The target is a DUF1569 domain-containing protein from Bacteroidota.

Target sequence: MESLFDPKGTQDIIERINKLQPTALSQWGKMTVGQMLEHCQGPLKVAFGEIQIKRGLMGLLFGKMAKKTLVSRRPFDHNLPTTKEFIVKHEPEFEKAKAELINSIARFSKGPSTIKNLKHPFFGHMTEKEWDTAQWKHLDHHLRQFGV

Starting nanobody (VHH) binder, numbered sequentially along the chain: EVQLLESGGGLVQAGDSLRLSCAASGRTSTILAMGWFRQAPGKEREFVAAINWIGGGTYYADSVKGRFTISRDNAKNTVYLQMNSLKPEDTAIYYCAALVETVGLGTPDDNGFHYWGQGTQVTVSS

Co-folded model of the target and the binder:
């Protein structure tokens, strides 16, 4: 599994982002490429503490098990649900959303100290490596969604 | 997406038993857990029982422990709620819910689940 804490891993993701064109079409789902670029910023903002997600009882019961599927080596299935905080309902400007995502990735890649709190409100405690895996896997999923 | 369809509700007398079923369809391979919630008139929806889909571990609200049993049939993509020794206070609409895999660091809804059935009415008379 690739890593955003590895310079090669970060460069690979950024190079894939740079291949995107404003007219790119998704291979599954309904997002535009601009919406995808903004959507991908959400999980990074969670790591930075810029988006807060409320903790619920089911995290205590099922969070550890759900974390296993999140950080596994298997790619995400297509059209899985996301949290309402990450849904993009407007049409972002492509170049702005692209630049913002690249900047957020560059920030996260500075290392584990960029993670405000290792405890995720649903998944519970996550190691620095698990945060890294989850972020890389999410970006990889959506880049594949757009053919890059 | 996952669709859930409850059945088995009805009108019974205190002390009776009922068995609820909830059949899942659609992208059922992503299911991690299923559960039951209930909502009495004028009250908030409350947790009743849940089952880990893979490992089979069960969890119950204190108000139903010893009386209700959740079980599953993975081959039929169905979860069951066996309700014994029913009381008038068990009267409610019972909702089936499913927790599935998510993309990235997202979370389920405020009740901890992604998908809900339409509900089935259980009425327990004195």
């Amino acid at each position: 599994m690739e890593s955003l804490f590895d310079p090669k891993g970060t460069q690979d993701i950024i190079e894939r982002i740079n291949k995107l064109q404003p007219t790119a079409l998704s291979q599954w789902g309904k997002m535009t490429v601009g919406q995808m670029l903004e959507h991908c910023q959400g999980p990074l903002k969670v790591a930075f503490g810029e988006i807060q997600i409320k903790r619920g009882l089911m995290g205590l019961l099922f969070g550890k098990m759900a974390k296993k599927t999140l950080v596994s080596r298997r790619p995400f299935d297509h059209n899985l649900p996301t949290t309402k905080e990450f849904i993009v309902k407007h049409e972002p400007e492509f170049e702005k959303a692209k630049a913002e995502l690249i900047n957020s990735i560059a920030r996260f890649s500075k290392g584990p100290s960029t993670i405000k709190n290792l405890k995720h409100p649903f998944f519970g405690h996550m190691t620095e490596k698990e945060w890294d895996t989850a972020q890389w896997k999410h970006l990889d999923h959506h880049l594949r969604q757009f053919g890059v | 997406e996952v669709q859930l369809l409850e059945s088995g509700g009805g009108l019974v007398q205190a002390g009776d038993s009922l068995r609820l079923s909830c059949a899942a369809s659609g992208r059922t391979s992503t299911i991690l857990a299923m559960g039951w919630f209930r909502q009495a008139p004028g009250k908030e929806r409350e947790f009743v029982a849940a089952i880990n889909w893979i490992g089979g571990g069960t969890y119950y609200a204190d108000s139903v422990k010893g009386r209700f049993t959740i079980s599953r049939d993975n081959a039929k993509n169905t979860v069951y709620l066996q309700m014994n020794s029913l009381k008038p206070e068990d009267t409610a609409i019972y909702y089936c819910a499913a927790l599935v895999e998510t993309v990235g660091l997202g979370t389920p809804d405020d009740n901890g689940f992604h998908y809900w059935g339409q509900g089935t009415q259980v009425t327990v008379s004195s």

All structures and binding effects described here, however plausible, are computed rather than measured.

## Candidate 1: T102→V

Binder T102, in CDR3, only grazes target F76, L80, P81 and F123. Predicted binding strength for the T102→V variant is about level with that of the parent, the starting design, and the edit is not kept. Valine replaces a hydroxyl with a methyl and packs against target F123. Small gains elsewhere may be offset by the loss of a backbone hydrogen bond between binder V103 and target P81.

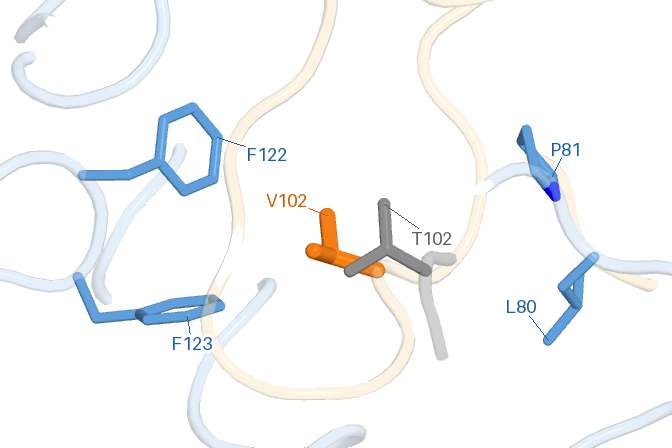
T102→V beside target L80, P81, F122 and F123, with the old side chain in gray, the new one in orange and target residues in blue. Here and below, any dashes link polar atoms that lie close in one sampled model; some don't hold up in repeat predictions, and the text doesn't count them.

## Candidate 2: V103→L

Binder V103, in CDR3, rests against target F76 and H141, and its backbone hydrogen-bonds to that of target P81. With V103→L, modelled binding improves, and this candidate becomes the parent. Leucine keeps those interactions and also reaches target L80 and H138. Its extra length probably fills nonpolar space that valine leaves open.

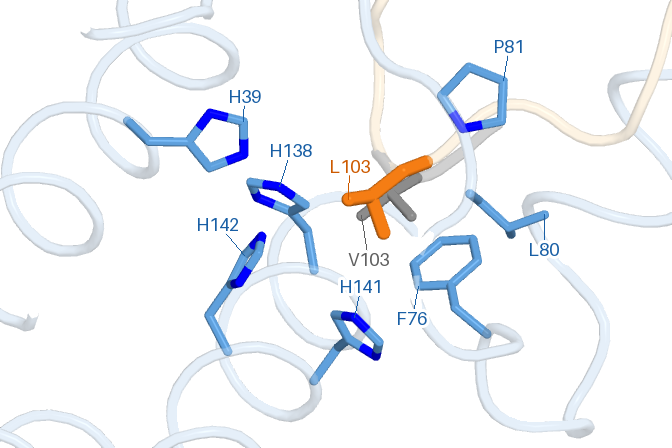
V103→L with target F76, L80, P81, H138 and H141.

## Candidate 3: L105→Q

Binder L105, in CDR3, sits among target P43, H120, F123, M126, W131, A134 and Q135, with a backbone hydrogen bond to H120. The L105→Q variant, modelled with the target, appears to be a much weaker binder and is dropped. No reliable binding arrangement emerges. The pocket is largely hydrophobic, so burying a polar amide there is likely to be costly.

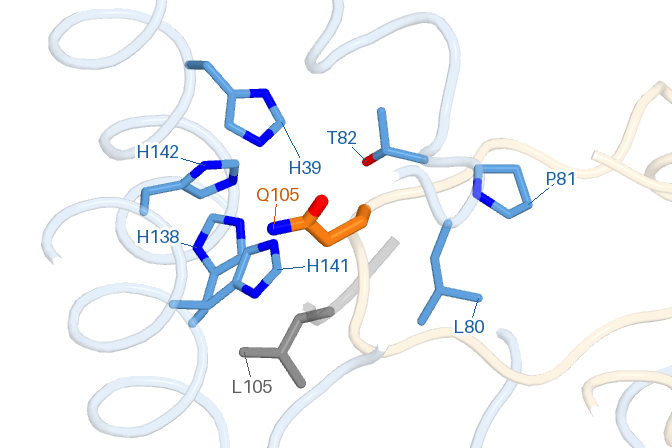
L105→Q with target H39, L80, P81, H138 and H141.

## Candidate 4: E101→L + L105→F

In CDR3, binder E101 lies against target T69 and L80 and forms a salt bridge with target R74, while binder L105 fills the pocket by target W131. Predicted binding strength for this variant is far below the parent's, and neither edit is kept. The complex cannot be modelled with confidence. Losing the charge pair or crowding the pocket with a rigid ring could each be responsible.

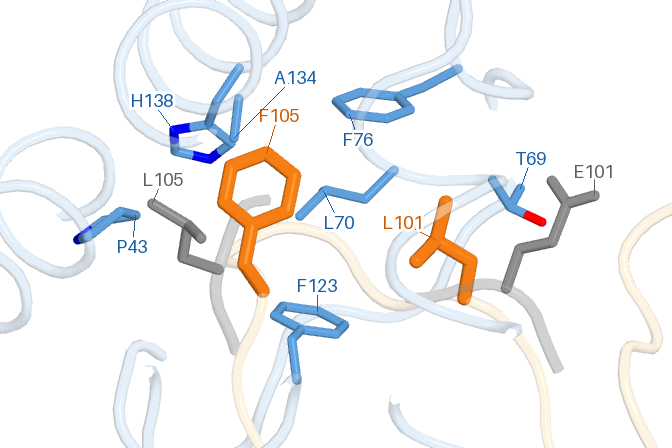
E101→L + L105→F with target P43, T69, L70, F76, F123 and A134.

## Candidate 5: L103→Y + G112→W

Binder L103 contacts target F76, L80, H138 and H141, whereas binder G112, later in CDR3, just brushes target M58. With L103→Y + G112→W, computed binding falls sharply, and the parent stands. The binder's position on the target becomes uncertain. Both edits add considerable bulk, which may obstruct the interface or distort the loop, but their effects cannot be separated.

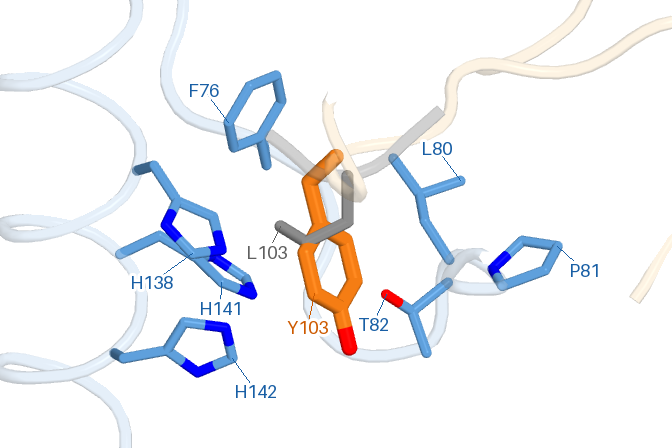
The L103→Y edit with target F76, L80, P81, H138 and H141.

## Candidate 6: T102→V + T107→S

Binder T102 makes only glancing contact with target L70, F76, P81 and F123, and binder T107, also in CDR3, leans on target I53 and F122. In the modelled complex, this variant appears to be a stronger binder, and both edits carry forward into the new parent.

V102 packs against target F122 and F123. S107 gives up target I53, keeps F122 and forms a backbone hydrogen bond to T83. Binder D110 gains a salt bridge with target K84 and binder R27 meets target N79, although binder L103 loses its backbone bond to target P81 and binder L105 loses target F123. The loop may be settling differently around the smaller serine. T102→V alone was neutral in the starting design, but the benefit here could still require both edits.

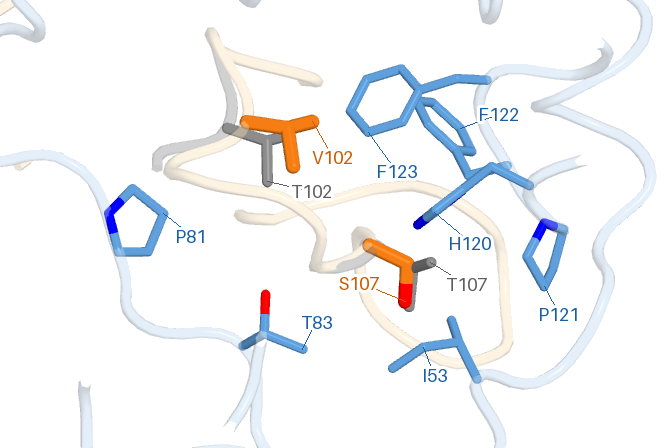
T102→V + T107→S with target I53, P81, T83, H120 and F122 and F123.

## Candidate 7: I31→R

Binder I31, in CDR1, has no persistent contact with the target. Predicted binding strength for the I31→R variant is much lower than the parent's, so isoleucine stays. No dependable complex is obtained, and the contacts do not explain why. Isoleucine may help support the binder's own loops.

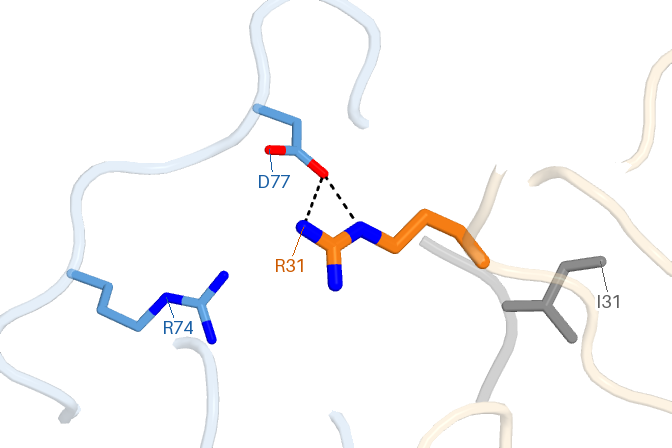
I31→R with target R74 and D77.

## Candidate 8: E101→L

Binder E101 pairs with target R74 and packs against target T69 and L80. With E101→L alone, computed binding worsens greatly, and the edit is rejected. Leucine moves toward target L70, F76 and F123, the salt bridge disappears, and binder L99 and V102 both lose target F122. The new hydrophobic packing apparently cannot replace the charge pair and the loop placement that comes with it. This edit could thus account for the loss in candidate 4, leaving L105→F unresolved.

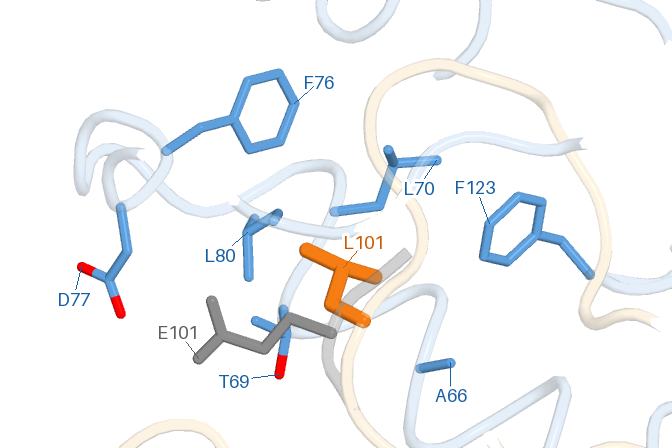
E101→L with target T69, L70, F76, L80 and F123.

## Candidate 9: R27→K + P108→Q

Binder R27, in CDR1, forms a salt bridge with target D77 and touches target N79, while binder P108, in CDR3, rests on target F122. Modelled with the target, the variant looks like a far weaker binder and is set aside.

K27 hydrogen-bonds to the backbone of target H78 but no longer pairs with D77, which now lies close to the like charge of binder E101. Q108 still touches target F122, but binder L99 and V102 do not. Less favorable electrostatics and a loop loosened by the removal of proline are both plausible causes.

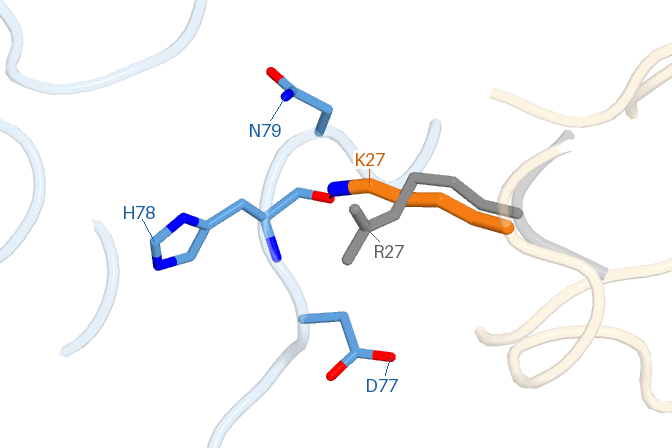
The R27→K edit with target D77, H78 and N79.

## Candidate 10: G106→V

Binder G106, in CDR3, skims target T83, F86, H120, F122 and F123. Binding strength for the G106→V variant is predicted to be far lower than the parent's, and glycine is retained. The model finds no convincing placement for the binder. Next to the buried L105, a branched side chain probably lacks room or prevents a backbone turn that glycine allows.

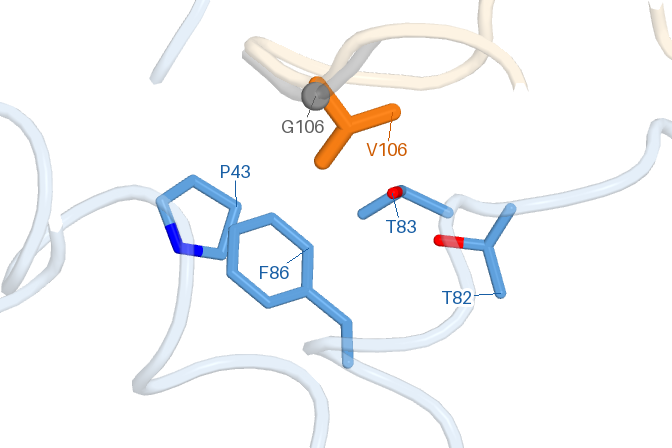
G106→V with target P43, T82, T83 and F86.

## Candidate 11: S107→N + F113→I

Binder S107 touches target F122 and hydrogen-bonds through its backbone to target T83, while binder F113, also in CDR3, packs against target M58. With S107→N + F113→I, modelled binding weakens, and the parent is unchanged.

N107 keeps the serine's interactions, reaches target I53 and hydrogen-bonds to the backbone of target K54. I113 still meets target M58, but binder framework residue F47 shifts from M58 to target L61, and binder V102 loses target F122. This repacking may outweigh the added bonding, though neither edit can be singled out.

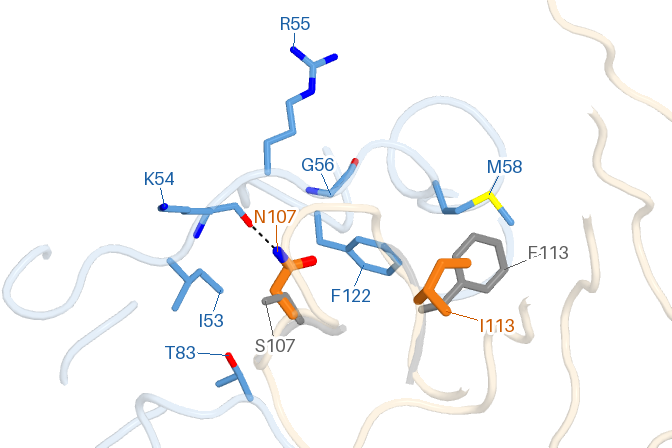
S107→N + F113→I with target I53, K54, M58, T83 and F122.

## Candidate 12: G112→I

Binder G112 lies at the edge of contact with target M58. The G112→I variant, as modelled, appears to bind much more weakly and is discarded. Isoleucine finds no lasting target contact. Despite some gains elsewhere, binder A50 loses target F62, binder L99 loses target F122 and binder R27 loses target N79. Glycine may be needed for the shape of CDR3, which would also fit the result for the G112→W pair in candidate 5.

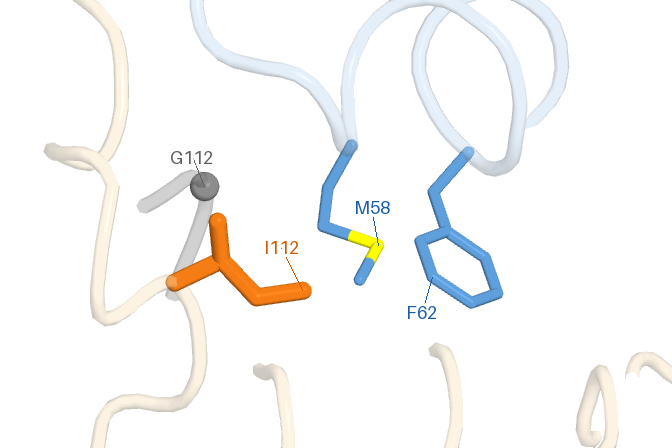
G112→I with target M58 and F62.

## Candidate 13: I51→L + F113→N

Binder I51, in CDR2, makes no regular target contact, and binder F113 lies against target M58. Predicted binding strength for this variant is far below the parent's, so both edits are dropped. No well-defined complex results. Asparagine is a poor partner for the nonpolar methionine, and both candidates lacking F113 fare worse, but I51→L could also disturb the binder's internal packing.

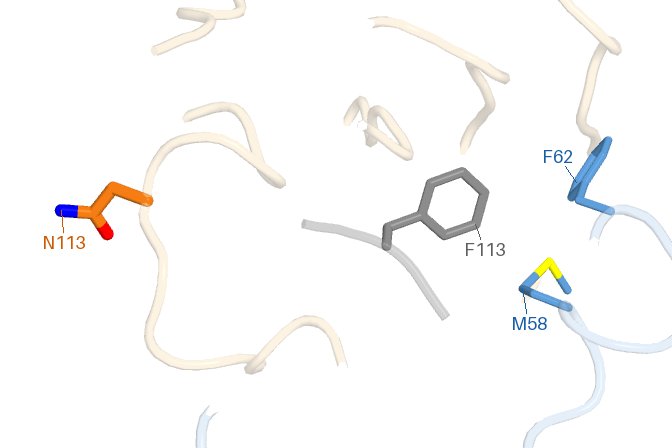
The F113→N edit with target M58 and F62.

## Candidate 14: L99→R

Binder L99, near the start of CDR3, packs against target F62 and F122. With L99→R, computed binding deteriorates sharply, and leucine is kept. The binder can no longer be placed reliably. A long, charged side chain is probably hard to accommodate where leucine bridges these aromatic rings.

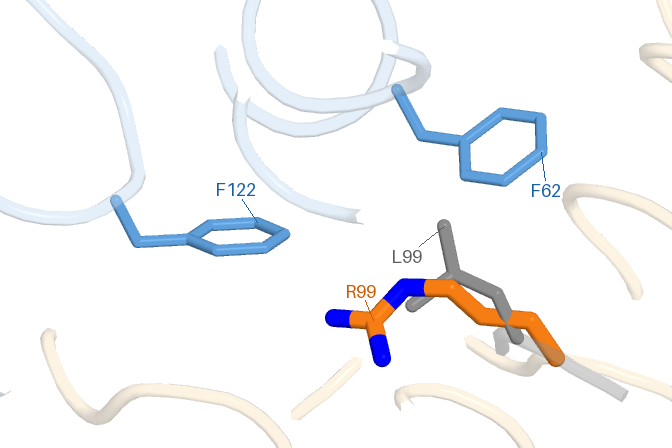
L99→R with target F62 and F122.

## Candidate 15: R27→D + P108→T

Binder R27 pairs with target D77 and touches target N79, and binder P108 contacts target F122. In the modelled complex, this variant seems a much weaker binder and is not carried forward. Its binding geometry is unresolved. Aspartate would face a like charge at target D77, and threonine lacks proline's backbone constraint. As in candidate 9, the two positions change together, so either may be the cause.

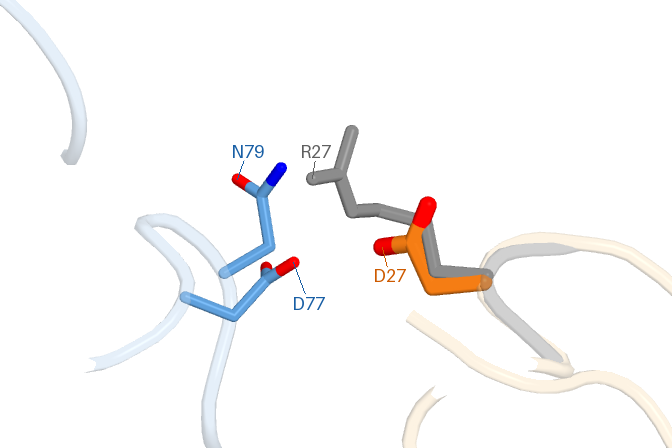
The R27→D edit with target D77 and N79.

## Candidate 16: G55→D

Binder G55, in CDR2, has no sustained contact with the target. Predicted binding strength for the G55→D variant is higher than the parent's, and the edit is kept. Aspartate makes no steady contact either, but its neighbor, binder I54, now packs against target M65. The benefit is probably indirect, perhaps through a slight repositioning of CDR2.

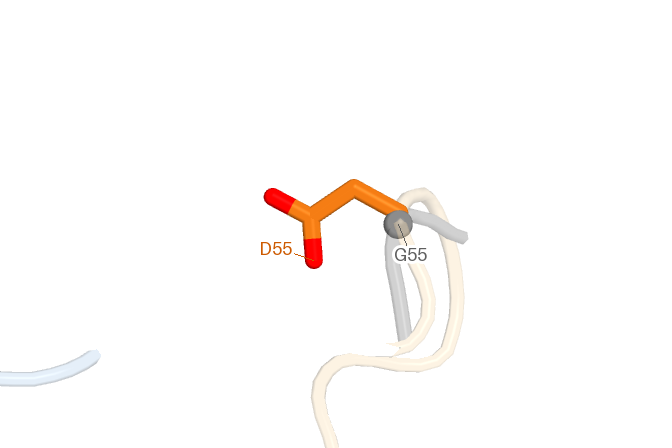
G55→D, with no target residue close enough to be drawn.

## The resulting design

Candidate 16 is the best design overall, carrying G55→D + T102→V + V103→L + T107→S. It is predicted to bind far better than the starting design, and its interface is modelled with confidence.

Final binder sequence: EVQLLESGGGLVQAGDSLRLSCAASGRTSTILAMGWFRQAPGKEREFVAAINWIDGGTYYADSVKGRFTISRDNAKNTVYLQMNSLKPEDTAIYYCAALVEVLGLGSPDDNGFHYWGQGTQVTVSS

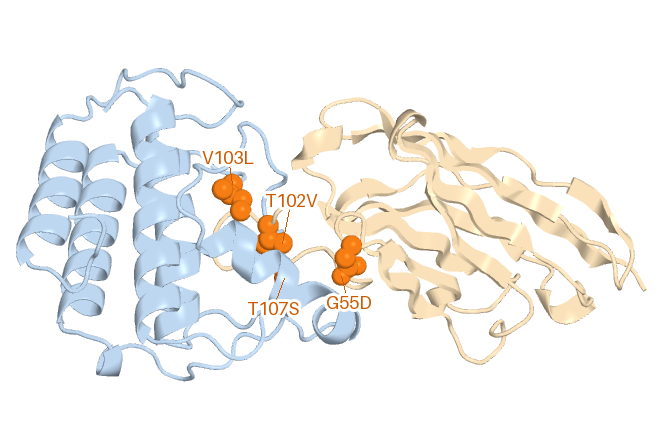
The whole final complex, with the target in pale blue, the binder in pale orange and side chains that differ from the start as orange spheres.

## What the predictions favor

The predictions favor a largely hydrophobic interface carried by CDR3. Leucine suits binder position 105 in the pocket by target M126 and W131, position 103 against target F76, L80, H138 and H141, and position 99 between target F62 and F122. Valine at binder 102 and serine at 107 are favored as a pair near target F122. Binder F47, Y59 and F113 cover target M58, L61 and F62, and aspartate at binder 55 may help the adjacent I54 meet target M65.

Complementary charges accompany this packing: binder E101 with target R74, binder R27 with target D77, and binder D110 with target K84. Only E101 is tested by an isolated edit, and the support for keeping binder R27, P108 and F113 comes from paired edits.

The predictions argue against polar or charged replacements for binder L99 and L105, exchanging the charge of E101 for hydrophobic contact, and adding bulk at G106 or G112. Residues without target contacts also need care, since arginine in place of binder I31 brings a large predicted loss.